Substitutions in a minibinder against a Robiginitalea DUF3347 protein

The target was a DUF3347 domain-containing protein from Robiginitalea.

Target sequence: MKRNPFKRLEKTLMPLAVISLMLSCKGEKEANPSPETTGSGTAKTEVKETARIAFEEDATQQVFASYLKLKDALVAGNPDAAKAAAADMGRVPGFENEIVTAEIEAFLSADGIDGQRASFLKLNEKLEPILRDHISEGAVYKQFCPMAFNDEGGFWFSDKEEIRNPYFGDRMLKCGKVEDKLVAL

Starting binder sequence: GLSPQAELALQEVDRLIQQLGPENSKQKRRALRAATNLRLLLEERQRARERGEEPSEKTQELLARARRIYKRRAKKHPSTKEINDILVALIDQ

Computed backbone of the complex, before any changes:
Amino acid sequence: MKRNPFKRLEKTLMPLAVISLMLSCKGEKEANPSPETTGSGTAKTEVKETARIAFEEDATQQVFASYLKLKDALVAGNPDAAKAAAADMGRVPGFENEIVTAEIEAFLSADGIDGQRASFLKLNEKLEPILRDHISEGAVYKQFCPMAFNDEGGFWFSDKEEIRNPYFGDRMLKCGKVEDKLVAL
Amino acid sequence: GLSPQAELALQEVDRLIQQLGPENSKQKRRALRAATNLRLLLEERQRARERGEEPSEKTQELLARARRIYKRRAKKHPSTKEINDILVALIDQ
Repeated sequence: MKRNPFKRLEKTLMPLAVISLMLSCKGEKEANPSPETTGSGTAKTEVKETARIAFEEDATQQVFASYLKLKDALVAGNPDAAKAAAADMGRVPGFENEIVTAEIEAFLSADGIDGQRASFLKLNEKLEPILRDHISEGAVYKQFCPMAFNDEGGFWFSDKEEIRNPYFGDRMLKCGKVEDKLVAL
Repeated sequence: GLSPQAELALQEVDRLIQQLGPENSKQKRRALRAATNLRLLLEERQRARERGEEPSEKTQELLARARRIYKRRAKKHPSTKEINDILVALIDQ
């Protein structure tokens, strides 16, 4: 018995660094999660030409989906949508983390967009280790704006590399950079 | 490159991954990614050791996090327990 399986298919064995290259437009340009569409027939669904983001538990997946809606509401400067998204985040069945739950409750008690944005930073601080430890496919972008909060800085998470700043919204929409990636291991 | 013992251990991981059937497809994808990622981290650690150095702080953090994750998976998912035990043992060398 000598057959060594050195024959890892290069495609299957591509490292995380190559996953970043696969996120480039090169071979996946038509990728756009546009929709859907693409697939005529199609739901071959599979049309995920960009890397998927997944977490080890469904509850964490749902929390992150609601988190992205919360972030987008803050980008839009919409405190009612932000409150609704945070409420959805707090109602995810099976998500059991008292520290994050307490920060969601604090967010729900915030008054107005400015209070919500301050509370959002604290929520991000508590959520980061959960996202980092439980991501199982893809990467989450940790993004940072140095000017937020009187130049003390503020970070947030996104499923996209594009910067859309939730602390300033339209006033400084592109303020920020990708500071880190939370990668699946 | 990695030691011959580490290469044999990673070959055994690959063999075990390939034995997983479709009912374990999620765990199979995770194990394949873990093996791929860990090989890269171990190669970086080995290059640092060959220079008489510690690996970078980022590599040390990723190895510590990988160890914690793989131990959790071994506990939670019997279908990949042996795979994850081998990966942890590779980190601990």

All structures and binding effects described here were computed, and none was measured.

The first trial, Gln11Ile/Leu32Lys, altered binder residues in helices 1 and 2 that had no lasting contact with the target. Once these substitutions were made, the binder was predicted to bind much as before. The pose moved, but neither new side chain engaged the target, which probably explains the indifference. The starting design remained the parent sequence.

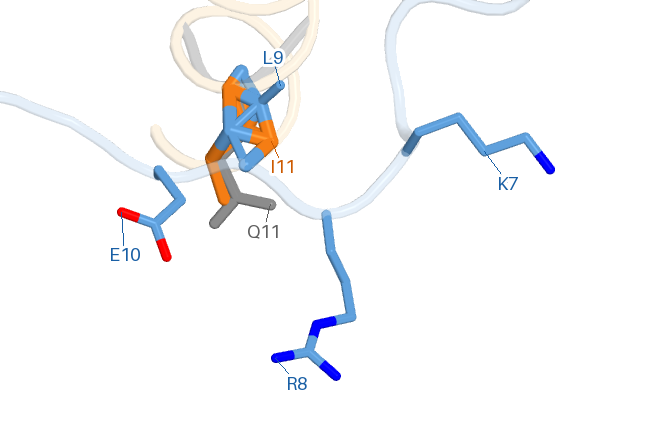
Gln11Ile near target Lys7, Arg8, Leu9 and Glu10, with the old side chain gray, the new one orange and target residues blue. Throughout, dashed lines are the polar contacts of just the one model drawn; the text goes by what most predictions agree on, which may be fewer bonds.

In Asp14Gln/Arg30Met, Asp14 had been clear of the target, while Arg30, in helix 2, had packed against target Glu56 and Ser136 and hydrogen-bonded to the Glu56 backbone. The computed comparison with the parent sequence was positive for binding, and both substitutions were kept. Gln14 made no contact, and Met30 retained the packing without the hydrogen bond. In the shifted pose, binder Lys26 settled against target Glu56 and bonded to the backbone there and at Phe55. A flexible, nonpolar side chain may suit position 30, although its effect was not isolated.

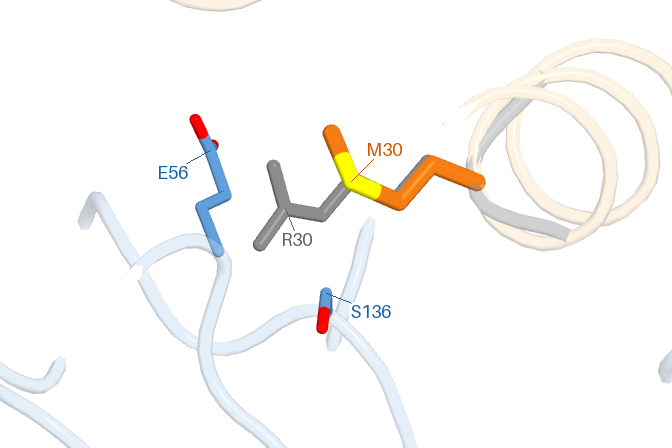
Arg30Met with target Glu56 and Ser136.

Glu12Gln/Ala34Val replaced a non-contacting residue in helix 1 and a helix 2 alanine that only grazed target Leu185. Set against the parent sequence, the variant was a stronger predicted binder and succeeded it. Gln12 stayed out of contact, whereas Val34 rested on target Ala184 and Leu185. The pose adjusted, and binder Arg33 lost a hydrogen bond to the backbone of target Ser136. Valine plausibly filled nonpolar space that alanine had left empty.

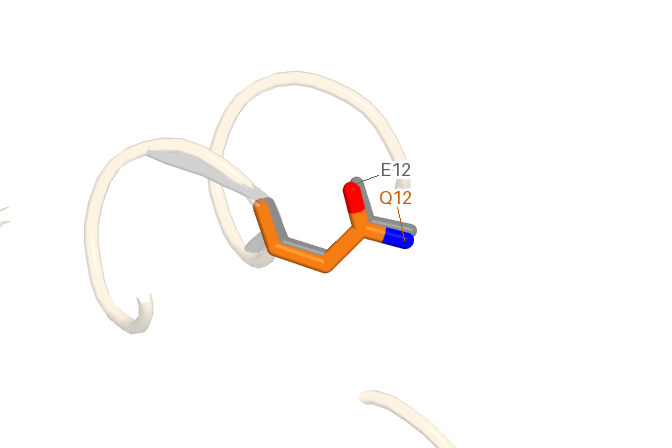
Glu12Gln, with no target residue close enough to be drawn.

Val34Leu/Glu57Ser changed that same valine, together with a helix 3 glutamate then lacking steady contact. The pair greatly worsened predicted binding and was discarded. Ser57 made no contact, and Leu34 reached target Leu185 but not Ala184. Binder Asn37 lost its hydrogen bond to the target's Ala184 backbone, and Met30 and Arg33 lost packing on target Ser136 and Glu137, respectively. New bonds from binder Arg65 to the target backbone evidently did not compensate. The longer leucine may have levered helix 2 out of place.

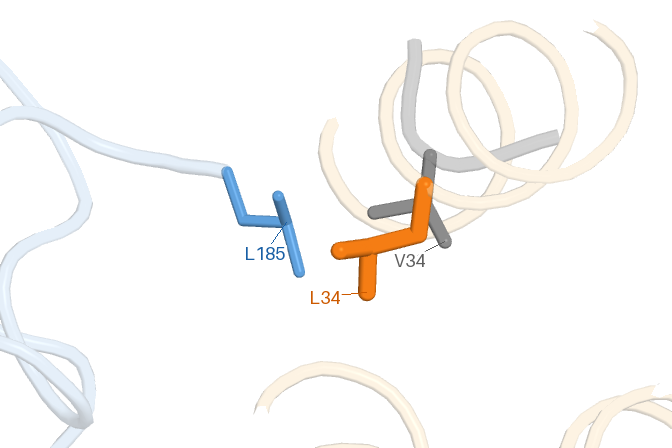
Val34Leu with target Leu185.

Leu8Lys/Glu61Asp involved residues in helices 1 and 3, neither in steady contact with the target. With these substitutions, the modelled binder held the target more tightly, and it became the parent sequence. The new residues also made no contact. The pose shifted so that binder Lys58 packed on target Phe6 and binder Arg29 was no longer near the like charge of target Arg52. Any benefit was probably indirect, and the contacts do not establish its source.

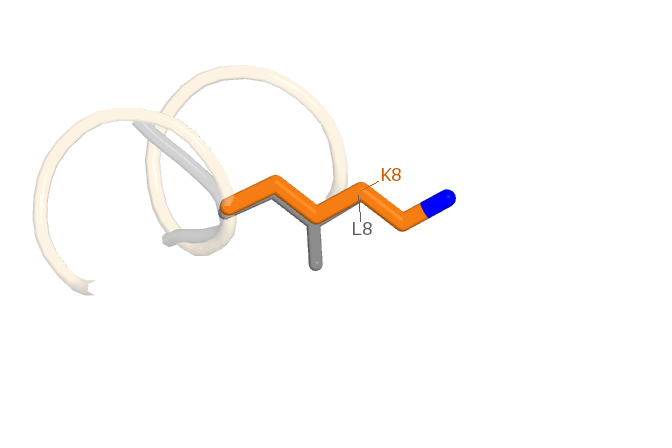
Leu8Lys, with no target residue within drawing range.

Val34Trp/Asn37Met replaced the valine lying on target Ala184 and Leu185 and the asparagine bonded to the Ala184 backbone. The computed outcome was strongly negative for binding, and the parent sequence stood. No reliable pose emerged, so new contacts could not be assigned. Tryptophan was probably too bulky for a site where leucine had already fared poorly, and methionine cannot donate asparagine's side-chain hydrogen bond. Either could have been responsible.

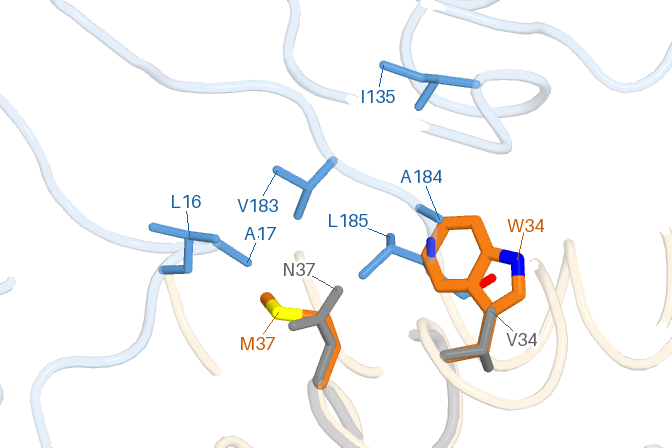
Val34Trp/Asn37Met laid onto the earlier pose, near target Leu16, Ala17, Ala184 and Leu185.

Lys26Glu/Lys58Glu reversed two charges. Lys26 had bonded to the backbone of target Phe55 and Glu56, while Lys58, in helix 3, had packed on target Phe6 and formed a salt bridge with Asp180. Relative to the parent sequence, this was a far weaker predicted binder and was dropped. Glu26 made no contact, and Glu58 lay against target Asn4. Binder Arg29 lost its salt bridge to target Glu137 and again approached Arg52. Repulsion from the target's Glu56 and Asp180 may have displaced the binder.

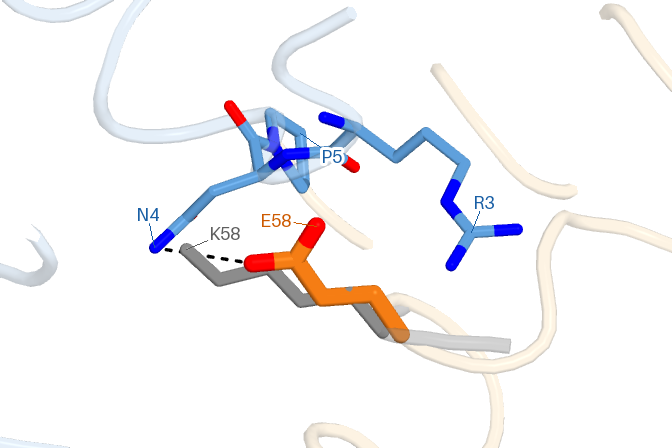
Lys58Glu with target Arg3, Asn4 and Pro5.

In Leu41Ile/Lys76Asp, the helix 2 leucine had brushed target Leu185, and the helix 3 lysine had paired with target Glu57. These substitutions left predicted binding essentially alone and were not retained. Ile41 was just as marginal, Asp76 made no contact, and binder Lys58 parted from target Phe6 and Asp180. The salt bridges of both lysines therefore seemed dispensable, perhaps because exposed ion pairs gain little over contact with water.

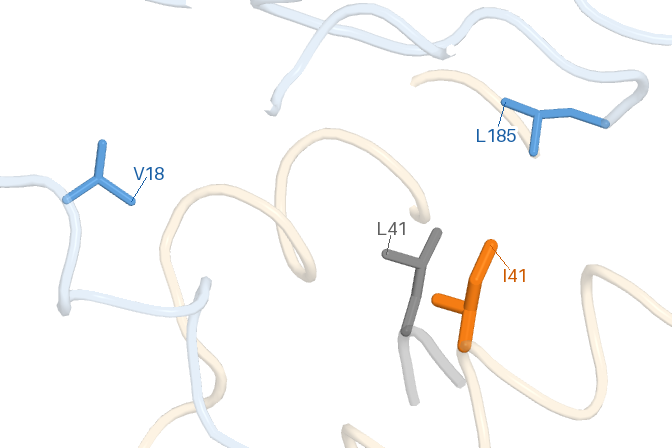
Leu41Ile with target Val18 and Leu185.

Arg29Lys/Arg47Lys conserved charge at two helix 2 positions, where Arg29 had formed a salt bridge with target Glu137 and Arg47 had skimmed Thr12. Once both were introduced, the binder was expected to bind much more loosely, so the parent sequence was kept. Neither lysine held a contact, and binder Lys26 and Lys58 lost their links to target Phe55 and Phe6, respectively. Given how little Arg47 had touched, the likelier cause was that lysine lacked the reach and broad guanidinium group of Arg29.

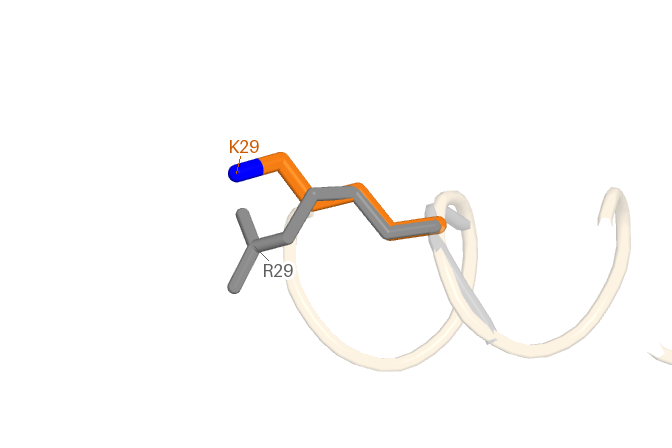
Arg29Lys, with no target residue near enough to appear.

Asn37Asp/Tyr70Val altered the asparagine bonded to the backbone of target Ala184 and a helix 3 tyrosine packed on target Leu185. The calculation placed the variant far below the parent sequence for binding, and it was set aside. Its pose was too uncertain to interpret. Aspartate has asparagine's shape but lacks its donor group, while valine offers much less surface than tyrosine and favors helices poorly. Both could have weakened the grip on the end of the target chain.

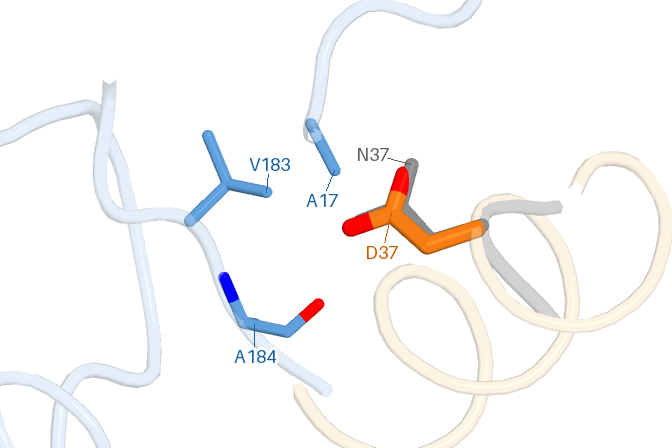
Asn37Asp laid onto the earlier pose, near target Ala17, Val183 and Ala184.

Met30Gln/Arg47Asn replaced the methionine lying against target Glu56 and Ser136 and, again, the arginine at the edge of target Thr12. Compared with the parent sequence, the variant was a much poorer predicted binder and was not pursued. Asn47 made no contact, Gln30 touched only Ser136, and binder Val34 came away from target Ala184. Glutamine is close to methionine in length, so its polar amide may have packed less well here.

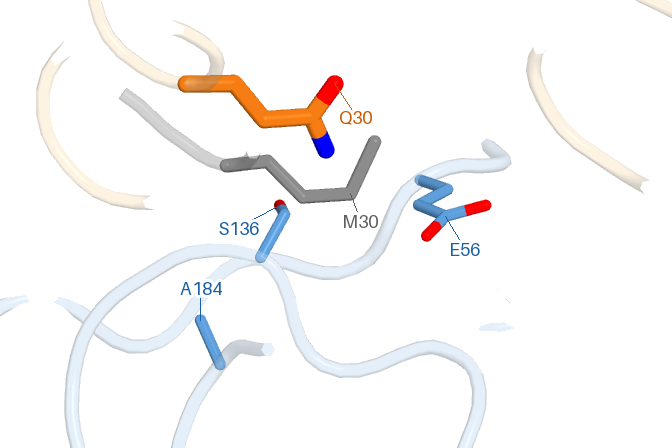
Met30Gln with target Glu56, Ser136 and Ala184.

Glu57Lys/Arg68Gln concerned helix 3, where binder Glu57 now rested on target Lys2 and Arg68 paired with target Asp133. The substitutions made little difference to predicted binding, and the parent sequence was unchanged. Neither new residue made contact, and binder Lys58 left target Phe6. These interactions appeared peripheral, and the tolerance at position 57 pointed to Val34Leu as the likelier liability in Val34Leu/Glu57Ser.

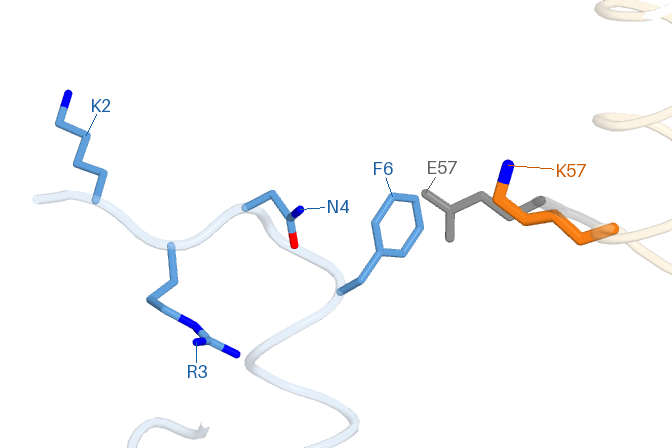
Glu57Lys with target Lys2, Arg3, Asn4 and Phe6.

In Leu40Asp/Arg72Phe, the helix 2 leucine had packed on target Leu13, while the helix 3 arginine had formed a salt bridge with target Glu56 and a hydrogen bond to the Asp133 backbone. With these in place, the modelled binder bound far more weakly and was abandoned. Asp40 made no contact, and Phe72 lay on target Glu57 and His134. Binder Arg65 gained bonds to the target backbone, but Arg29, Met30 and Val34 all lost contacts. Each substitution seemed mismatched, with a charge facing a nonpolar patch and an aromatic ring facing an acidic one.

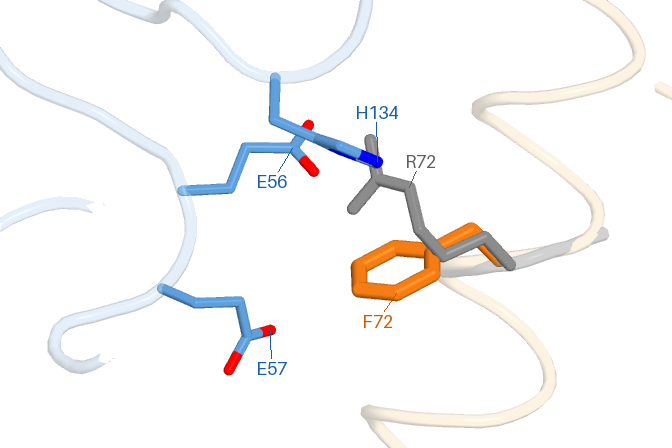
Arg72Phe with target Glu56, Glu57 and His134.

Lys26Leu/Leu40Phe replaced the lysine bonded to the backbone of target Phe55 and Glu56 and the leucine on target Leu13. The computed result was markedly negative for binding, and the parent sequence was retained. Leu26 had no contact, Phe40 met target Ser20 instead of Leu13, and binder Lys58 slipped off target Phe6. Loss of the charge near target Glu56, a poor fit of the larger ring, or both could account for this.

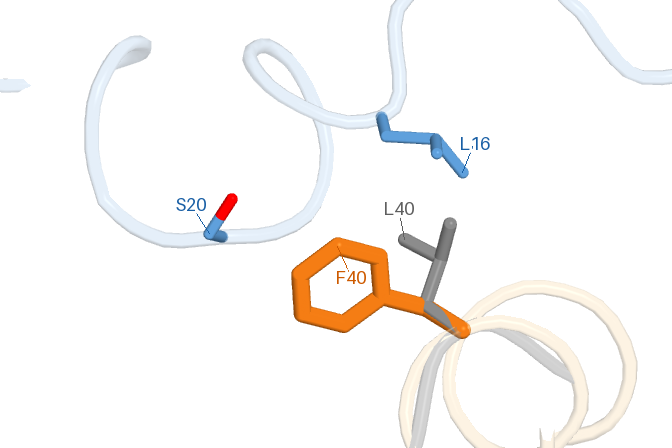
Leu40Phe with target Leu16 and Ser20.

Arg47Tyr/Arg68Met replaced the arginines that had brushed target Thr12 and paired with target Asp133. Set beside the parent sequence, the variant was a roughly equivalent predicted binder and was not carried forward. Neither new residue made contact, which suggested that positions 29 and 30 had mattered more than 47 in the earlier pairs. Binder Arg29 neared target Arg52, Lys58 left target Phe6, and Lys26 lost its bonds to the target backbone, so none of these changes seemed decisive.

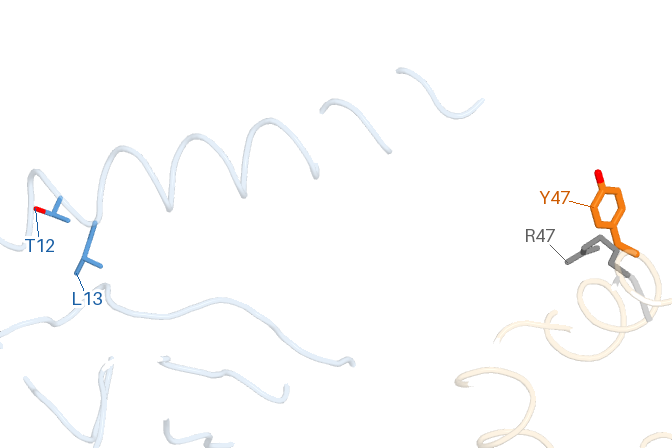
Arg47Tyr with target Thr12 and Leu13.

The best design combined Leu8Lys/Glu12Gln/Asp14Gln/Arg30Met/Ala34Val/Glu61Asp. It was predicted to bind far better than the starting design, with a confidently modelled interface.

Final binder sequence: GLSPQAEKALQQVQRLIQQLGPENSKQKRMALRVATNLRLLLEERQRARERGEEPSEKTQDLLARARRIYKRRAKKHPSTKEINDILVALIDQ

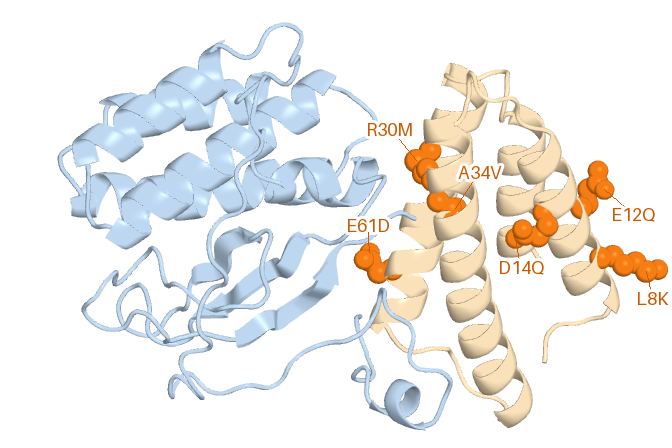
The final complex, with the target pale blue, the binder pale orange and side chains differing from the start as orange spheres.

The predictions favored close packing by helices 2 and 3 around target Ala184 and Leu185. In the binder, this meant valine and nothing bulkier at 34, a hydrogen-bond donor such as asparagine at 37, and Tyr70 on target Leu185 alongside the untested Ala66 and Ile69. They also favored methionine at 30 against target Glu56 and Ser136, and leucine at 40 against target Leu13. The target's acidic residues appeared to call for arginine at binder position 29, facing Glu137, and for Arg72 and perhaps Lys26 near Glu56, where the untested Arg73 also bound. Binder positions 47, 57, 68 and 76 seemed permissive. Because substitutions came in pairs, these assignments remain inferences, but the predictions argued against crowding position 34, placing polar groups at 30 or 40, shortening Arg29, and making positions 26, 37 or 58 acidic.